# Designing a minibinder against a uteroglobin–peptide fusion

The binder covered a largely helical surface of a construct joining human uteroglobin to the PB1m6A9 peptide. This surface combined aromatic and aliphatic side chains with charged ones, and the 94-residue minibinder lay against it with its first and third helices. All structures and binding effects described here were computed, and none was measured.

Target sequence: SEICPSFQRVIETLLMDTPSSYEAAMELFSPDQDMREAGAQLKKLVDTLPQKPRESIIKLMEKIAQSSLSGWRPYIERWTGRLIVGSPSFQRVIETLLMDTPSSYEAAMELFSPDQDMREAGAQLKKLVDTLPQKPRESIIKLMEKIAQSSLCNHHHHHH

Starting binder sequence: NDAELEEKIRKKLIKLIKKNSPEQPELMDKIFDAVGDDEELKEEGKKEVQEFIEKSHKELLKLAGKSPRLRAIANAFYQLQQDERKIFVDALDN

Predicted structure:
């Protein structure tokens, strides 16, 4: 898996659960006040989506997280000496969603072979995210970076 | 029609991306093992990886032709390859 369970919980609560559940999941990563505010703004926007688009976005995120394009983990761990739980492929999609054009985001999403429902839901999400001011969008990027570096997601590699 | 042709090319483009995707980390890993502490070999390795990325991108753009949408997909993969190269370069330098 390219994504840690604690972060997956943040994504699931963002899309499918209450604001208080989302806030609780986010608190595991010790967000600062700007990150909390930006997360709350994002949650409010996402909650305006109908259930079907929200379900389609979850499936898209799962597809990205499990992608064969993400077979880099063993090499990255070997080179850096760290377990990296935030994959470059997932981080690229998130970064284009938050900071780039709709066409760039759509192109990044196509790497993961989305179906039509996923394309439609992703476009709806992009439109909503693009209504956020730049500062909240930057704060969400910083939160994602903090999650990627968290000890909850950056565990010492366990040998079974 | 043009939409059907574009879709056929898009499928070929994604297939080529999936074929090329595992080659980059394999190349990087081979270089990582070979360069040791030799700064000249490290620089040659970084250059070799960049040349691989540029060759892959050129191949994808040739397939994408003039389609803005398909060229954007090729560029998305290029950006991902560069993100991965940055991780590799940082590891070589530390």
């Amino acid at each position: 898996s390219e994504i840690c369970p604690s972060f997956q919980r943040v994504i699931e609560t963002l899309l499918m659960d209450t604001p208080s559940s989302y806030e609780a999941a986010m608190e595991l990563f010790s967000p600062d006040q700007d990150m909390r505010e930006a997360g709350a703004q994002l949650k409010k926007l996402v909650d305006t989506l109908p259930q079907k688009p929200r379900e389609s976005i979850i499936k898209l995120m799962e597809k990205i997280a499990q992608s064969s394009l993400s077979g880099w983990r063993p090499y990255i761990e070997r080179w850096t000496g760290r377990l990296i739980v935030g994959s470059p492929s997932f981080q690229r999609v998130i970064e284009t969603l938050l900071m780039d054009t709709p066409s760039s985001y759509e192109a990044a999403m196509e790497l993961f072979s989305p179906d039509q429902d996923m394309r439609e839901a992703g476009a709806q999400l992009k439109k909503l995210v693009d209504t956020l001011p730049q500062k909240p969008r930057e704060s969400i990027i910083k939160l994602m970076e903090k999650i990627a570096q968290s000890s909850l997601c950056n565990h010492h590699h366990h040998h079974h | 029609n043009d939409a059907e042709l574009e879709e056929k090319i898009r499928k070929k483009l994604i297939k080529l991306i999936k074929k090329n995707s595992p080659e980059q980390p394999e190349l990087m890993d081979k270089i990582f093992d070979a360069v040791g502490d030799d700064e000249e070999l490290k620089e040659e390795g970084k250059k070799e990886v960049q040349e691989f990325i540029e060759k892959s991108h050129k191949e994808l753009l040739k397939l994408a032709g003039k389609s803005p949408r398909l060229r954007a997909i090729a560029n998305a993969f290029y950006q991902l390859q560069q993100d991965e190269r940055k991780i590799f370069v940082d590891a070589l330098d530390n």

Each step made several changes to the best design so far, called the parent, and was compared with it. Changes always refer to binder residues.

## The tryptophan face and the alanine patch

Step 1 combined Met28Leu, Ile73Val and Ala76Val, and the design ranked lower. In the parent, Met28 of helix 1 lay against target Trp72 and Trp79. On helix 3, Ile73 touched target Ala107 and Glu110, while Ala76 met target Ala107, Ala108 and Leu111. The variant had no reliable modelled pose, although a branched valine could plausibly crowd the close fit at position 76.

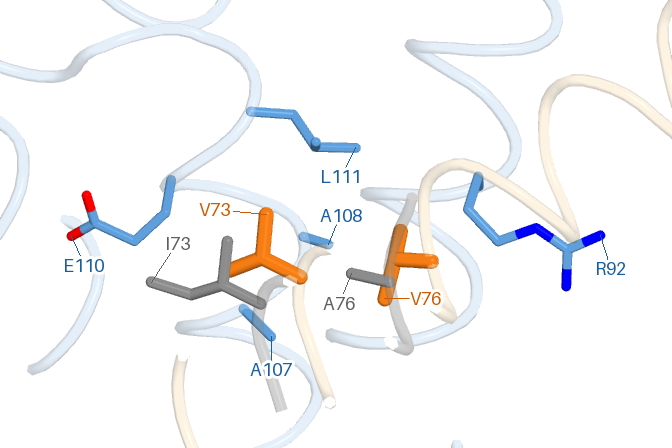
Ala76Val and Ile73Val near target Ala107, Ala108, Glu110 and Leu111, with old side chains in gray, new ones in orange and target residues in blue. Each close-up shows one of several predicted models, with close polar atoms joined by dashes; a bond that most other predictions lack is treated as absent in the text.

In step 2, Met28Gln, Asp29Ala and Phe77Leu left predicted affinity about the same. Gln28 kept target Trp72 but lost Trp79. Ala29 still touched target Tyr75, without the aspartate's salt bridge to Arg78 or hydrogen bond to Trp79. Leu77, like the phenylalanine, only grazed the target. Those polar bonds therefore seemed dispensable, unless a new contact between binder Ile87 and target Pro88 offset their loss. The parent was retained.

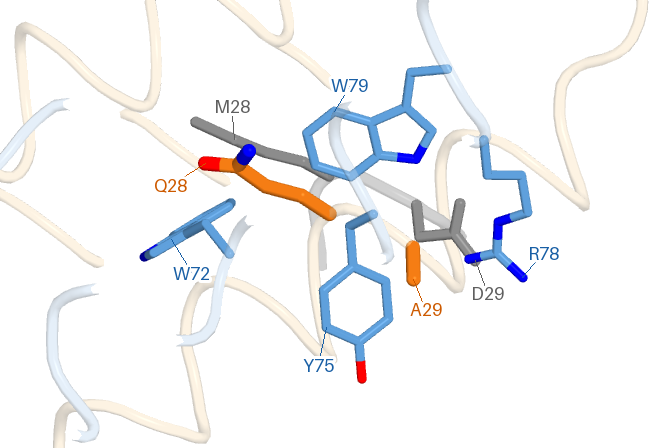
Asp29Ala and Met28Gln beside target Trp72, Tyr75, Arg78 and Trp79.

The design from step 3, carrying Arg10Met, Leu80His and Phe88His, was predicted to bind worse. Arg10 had formed a salt bridge with target Glu110, Leu80 had rested on target Pro88 and Ser89, and Phe88 on target Trp79. No dependable pose emerged. Methionine cannot form that salt bridge, and histidine is more polar than either residue it replaced, so any of the changes might have contributed.

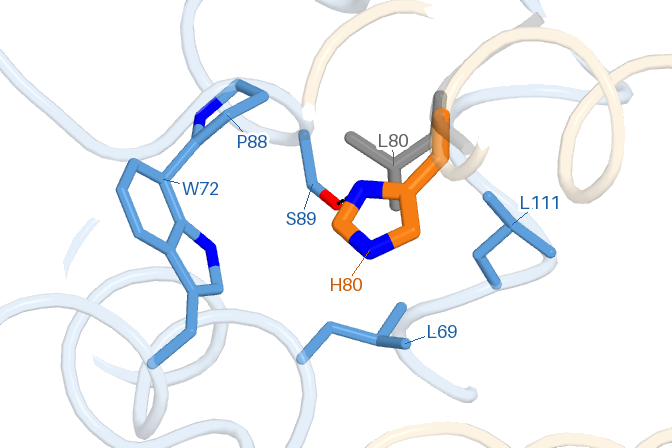
Leu80His among target Leu69, Trp72, Pro88, Ser89 and Leu111.

Step 4 introduced Gln24Glu, Glu84Asp and Phe88His, and predicted affinity decreased. Gln24 had leaned on target Trp72, and Glu84 had hydrogen-bonded to that ring while also touching target Pro88. The variant could not be placed with confidence. An added charge beside one tryptophan and a less hydrophobic partner for the other were both possible causes.

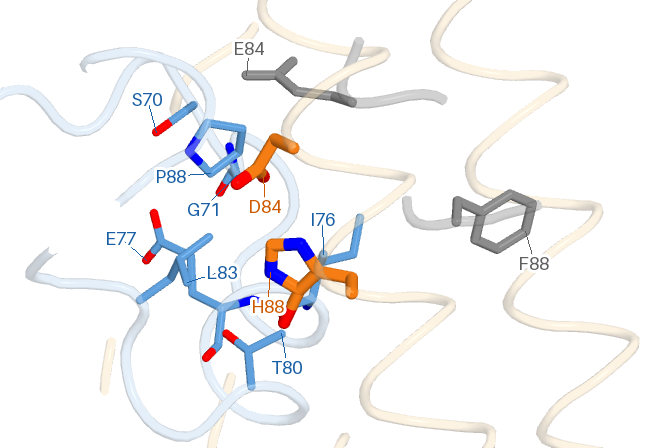
Glu84Asp and Phe88His with target Ser70, Ile76, Thr80 and Pro88.

With Gln24Glu, Pro25Glu and Asp83His, step 5 was expected to give a weaker binder. Pro25 had sat against target Trp72 and Tyr75, and Asp83 had paired with target Arg92. The pose was again uncertain, but adjacent glutamates would probably be poor partners for aromatic rings, since carboxylates are costly to remove from water.

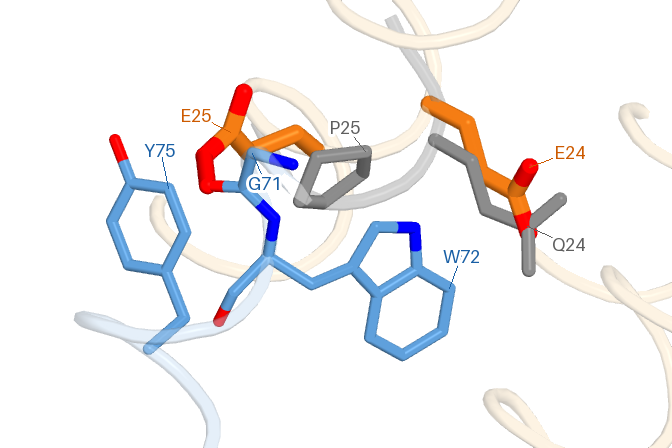
Pro25Glu and Gln24Glu next to target Gly71, Trp72 and Tyr75.

## Around target Leu69, Trp72 and Glu110

Step 6 brought together Arg10Lys, Ser21Ala and Glu84Gly, and the design ranked far higher. Lys10 preserved the salt bridge to target Glu110 and, like arginine, stayed near the positive charge of target Arg119. Ala21 settled against target Leu69, which serine had only brushed, and binder Phe77 now reached that leucine too. Gly84 gave up the glutamate's hydrogen bond and scarcely met target Trp72. Removing polar groups from this hydrophobic area may have allowed a closer fit, though no change was tested alone. This design became the parent.

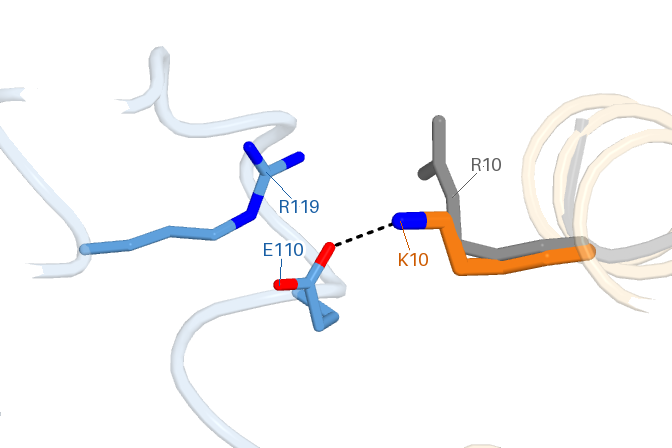
Arg10Lys with target Glu110 and Arg119.

Predicted affinity fell sharply in step 7, which made Lys10Arg, Pro25Gly and Asp29Leu. Arg10 made the same contacts as lysine. Gly25 lost most of the proline's contact with target Trp72 and Tyr75, and Leu29 kept Tyr75 without the bonds to target Arg78 and Trp79. A hydrogen bond from binder Lys18 to target Ser113 also disappeared. Because alanine at position 29 had been tolerated in step 2, the missing proline ring or the leucine's bulk seemed likelier causes than the lost salt bridge.

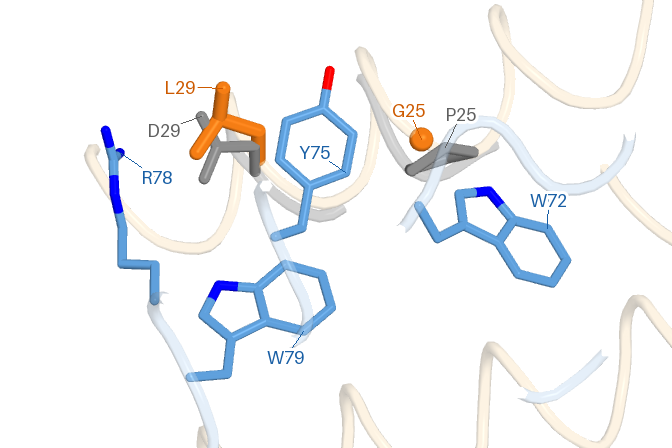
Asp29Leu and Pro25Gly facing target Trp72, Tyr75, Arg78 and Trp79.

Step 8 tested Ala72Gly, Gln79Ala and Ala91Pro, all in helix 3, and the result was predicted to bind much worse. In the parent, binder Ala72 had grazed target Ala107, binder Gln79 had lain along target Arg92, and binder Ala91 had touched target Trp79. No credible pose was obtained. Glycine and proline both tend to destabilize helices, so the helix itself may have suffered.

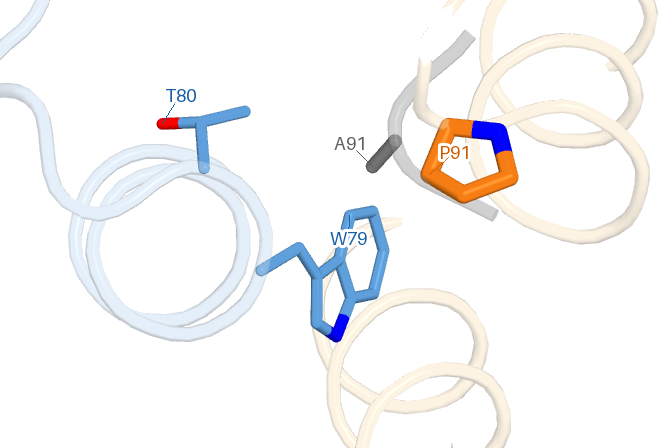
Ala91Pro near target Trp79 and Thr80, with the variant laid onto the parent's pose.

Ala21Val, Pro25Tyr and Glu26Ile, made in step 9, lowered the ranking. Val21 touched target Trp72 as well as Leu69, Tyr25 added hydrogen bonds to target Gly71 and Trp72, and Ile26 remained at the margin. Elsewhere, binder Ile17 lost target Leu111, Lys18 lost target Ser113, and Phe77 lost target Leu69. The larger side chains may have gained local contacts at the expense of the neighboring fit.

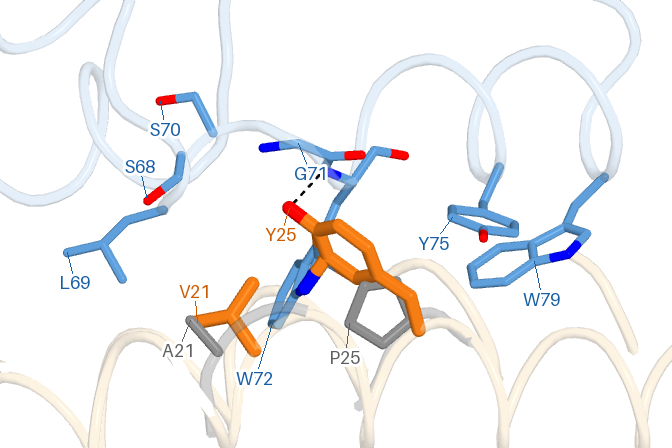
Pro25Tyr and Ala21Val with target Leu69, Gly71, Trp72 and Tyr75.

## Between the target's loops and helices

Step 10 made Lys18Gln, Phe77Tyr and Gln79Leu, and predicted affinity increased. Gln18 kept the hydrogen bond to target Ser113, added backbone-mediated bonds with target Ser68 and Leu111, and lay against Leu69. An amide can both donate and accept hydrogen bonds, which probably suited these loops. Tyr77 spanned target Leu69 and Leu111, where phenylalanine had engaged only Leu69, and Leu79 took over the glutamine's contact with target Arg92. All three changes were carried forward, their separate contributions unknown.

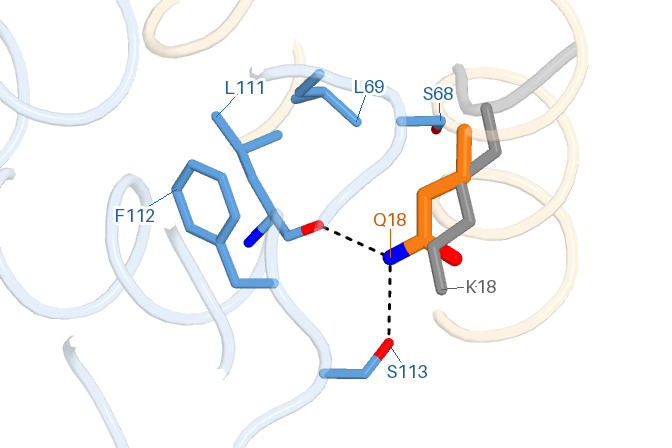
Lys18Gln among target Ser68, Leu69, Leu111, Phe112 and Ser113.

After Pro25Tyr, Tyr77Ile and Leu80Tyr in step 11, the design was expected to be a much weaker binder. Tyr25 and Tyr80 each hydrogen-bonded to target Trp72, and Tyr80 also reached target Leu69. However, Ile77 no longer touched that leucine, binder Ile17 lost target Leu111, and Gln18 lost its bond to target Ser68. As in step 9, added bulk near the tryptophan seemed to disturb contacts farther away.

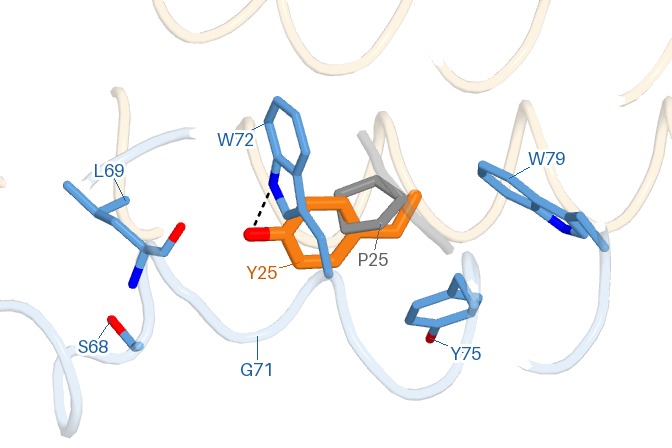
Pro25Tyr beside target Gly71, Trp72 and Tyr75.

Step 12 combined Met28Gln, Ala76Val and Gly84Ile, and ranked far lower. Gln28 exchanged target Trp72 for Tyr75, Val76 exchanged target Ala107 for Arg92, and Ile84 pressed on target Ser70, Trp72 and Pro88. The binder shifted, and Gln18 lost its bonds to target Ser68 and Ser113. Enlarging two small residues may have pushed helix 3 out of position.

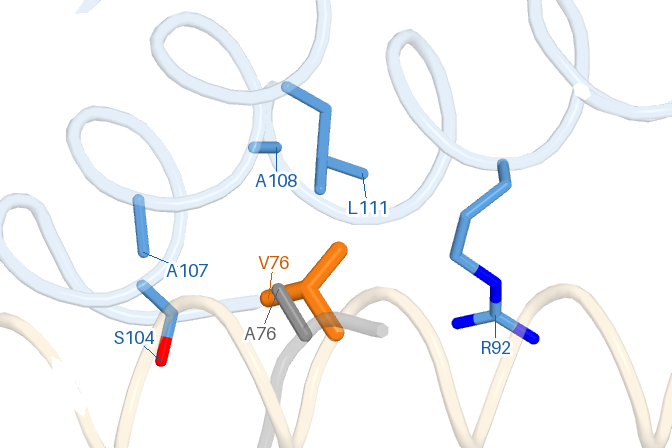
Ala76Val with target Arg92, Ala107, Ala108 and Leu111.

A large drop in predicted affinity followed Met28Gln, Phe32Met and Ala76Val in step 13. Met28 and Phe32 had both covered target Trp79, and Ala76 had fitted against target Ala107 and Ala108. With no trustworthy pose, the cause remained open. Every design containing Val76 had ranked lower, whereas Gln28 had been tolerated once, which cast more suspicion on the valine.

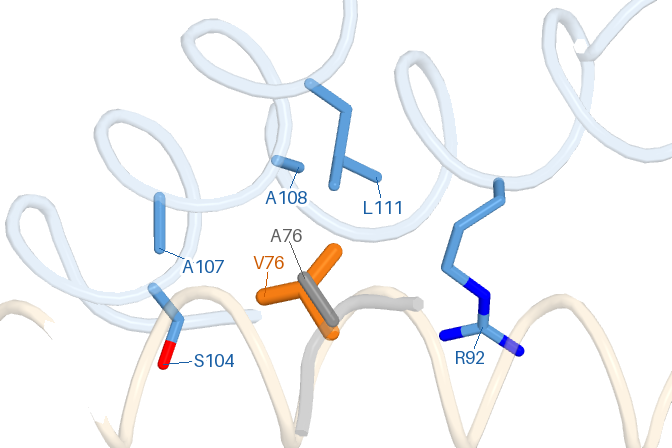
Ala76Val near target Ala107, Ala108 and Leu111, with the variant superposed on the parent's pose.

## The hydrophobic center and its charged rim

The step 14 design, with Ile17Val, Leu79Arg and Gly84Ser, was predicted to bind worse. The shorter Val17 kept target Leu69 but no longer reached Leu111. Arg79 hardly touched target Arg92, where leucine had packed, possibly because of charge repulsion. Ser84 contacted target Trp72, while binder Met28 lost that ring. Thinner hydrophobic packing was a plausible explanation.

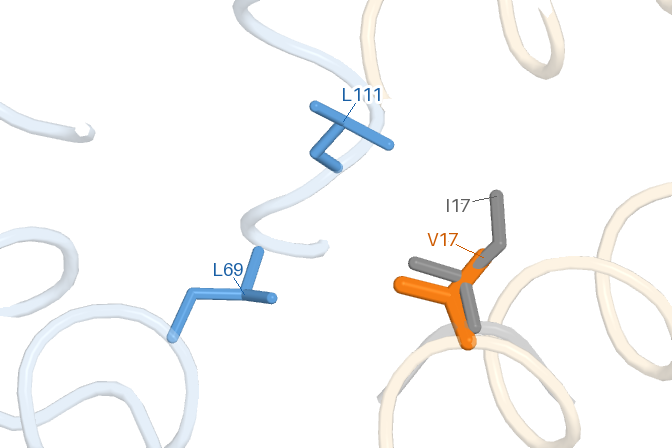
Ile17Val with target Leu69 and Leu111.

Step 15 introduced Gln24Leu, Arg69Phe and Asp83Arg, and the design ranked higher. Leu24 offered target Trp72 a nonpolar partner in place of glutamine. Binder Arg69 had no stable contact in the parent, whereas Phe69 lay across target Glu106, Ala107 and Glu110. Arg83 gave up the aspartate's salt bridge to target Arg92 but formed one with Glu95, hydrogen-bonded to Gln91, and packed along Pro88 and Arg92. These contacts may together have outweighed the nearby like charge, and the design became the parent.

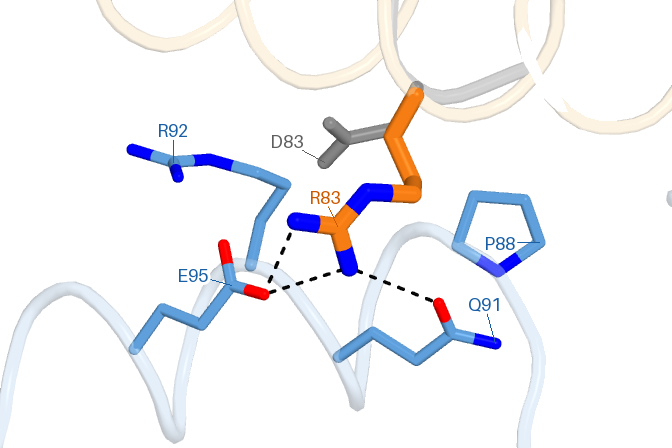
Asp83Arg among target Pro88, Gln91, Arg92 and Glu95.

In step 16, Glu26Met, Met28Val and Asp29Val greatly decreased predicted affinity. Glu26 had been peripheral, but Met28 had bridged target Trp72 and Trp79, and Asp29 had engaged target Tyr75, Arg78 and Trp79. The variant's placement was unresolved. Valine has a shorter reach than methionine and favors helices poorly, so adjacent valines may have weakened both packing and helix 1.

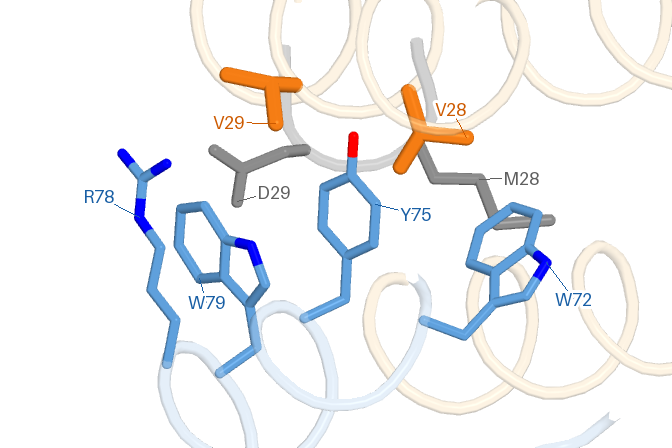
Asp29Val and Met28Val facing target Trp72, Tyr75, Arg78 and Trp79.

## The resulting interface

The best design came from step 15 and carried the changes of steps 6, 10 and 15. It ranked far higher than the start, and its interface was predicted with confidence.

Final binder sequence: NDAELEEKIKKKLIKLIQKNAPELPELMDKIFDAVGDDEELKEEGKKEVQEFIEKSHKELLKLAGKSPFLRAIANAYYLLQQRGRKIFVDALDN

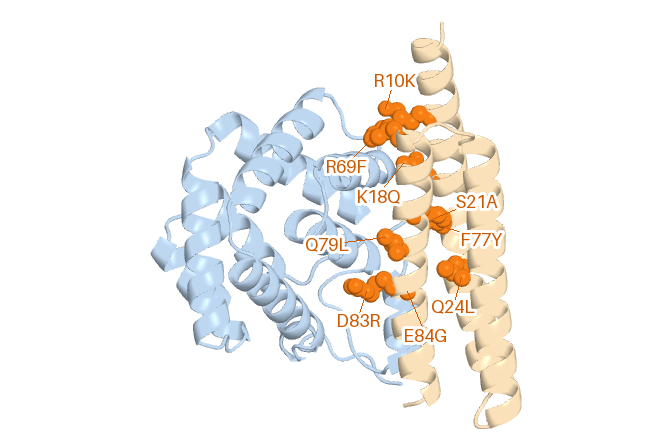
The final complex, with the target in pale blue, the binder in pale orange and side chains differing from the start as orange spheres.

Because changes came in groups, preferences at single positions remained inferences. The predictions favored hydrophobic cover for target Leu69 and Leu111, supplied by binder Ile17, Ala21, Tyr77 and Leu80, with Gln18 bonding to the adjoining loops. The target's aromatic face of Trp72, Tyr75 and Trp79 was best served by nonpolar residues: binder Leu24, Pro25, Met28, Phe32 and Phe88. At the rim, the favored design placed Lys10 and Phe69 against target Glu110, Leu79 along target Arg92, and a long, positive Arg83 within reach of target Glu95.

The predictions also favored keeping binder positions 21, 76 and 84 small. Choices to avoid included glutamate at binder positions 24 and 25, histidine at 80 and 88, branched hydrophobic residues at 29, and helix-breaking residues at 72 and 91. Tyrosine at 25 or 80 added hydrogen bonds, yet appeared only in designs that lost contacts elsewhere and were predicted to bind worse.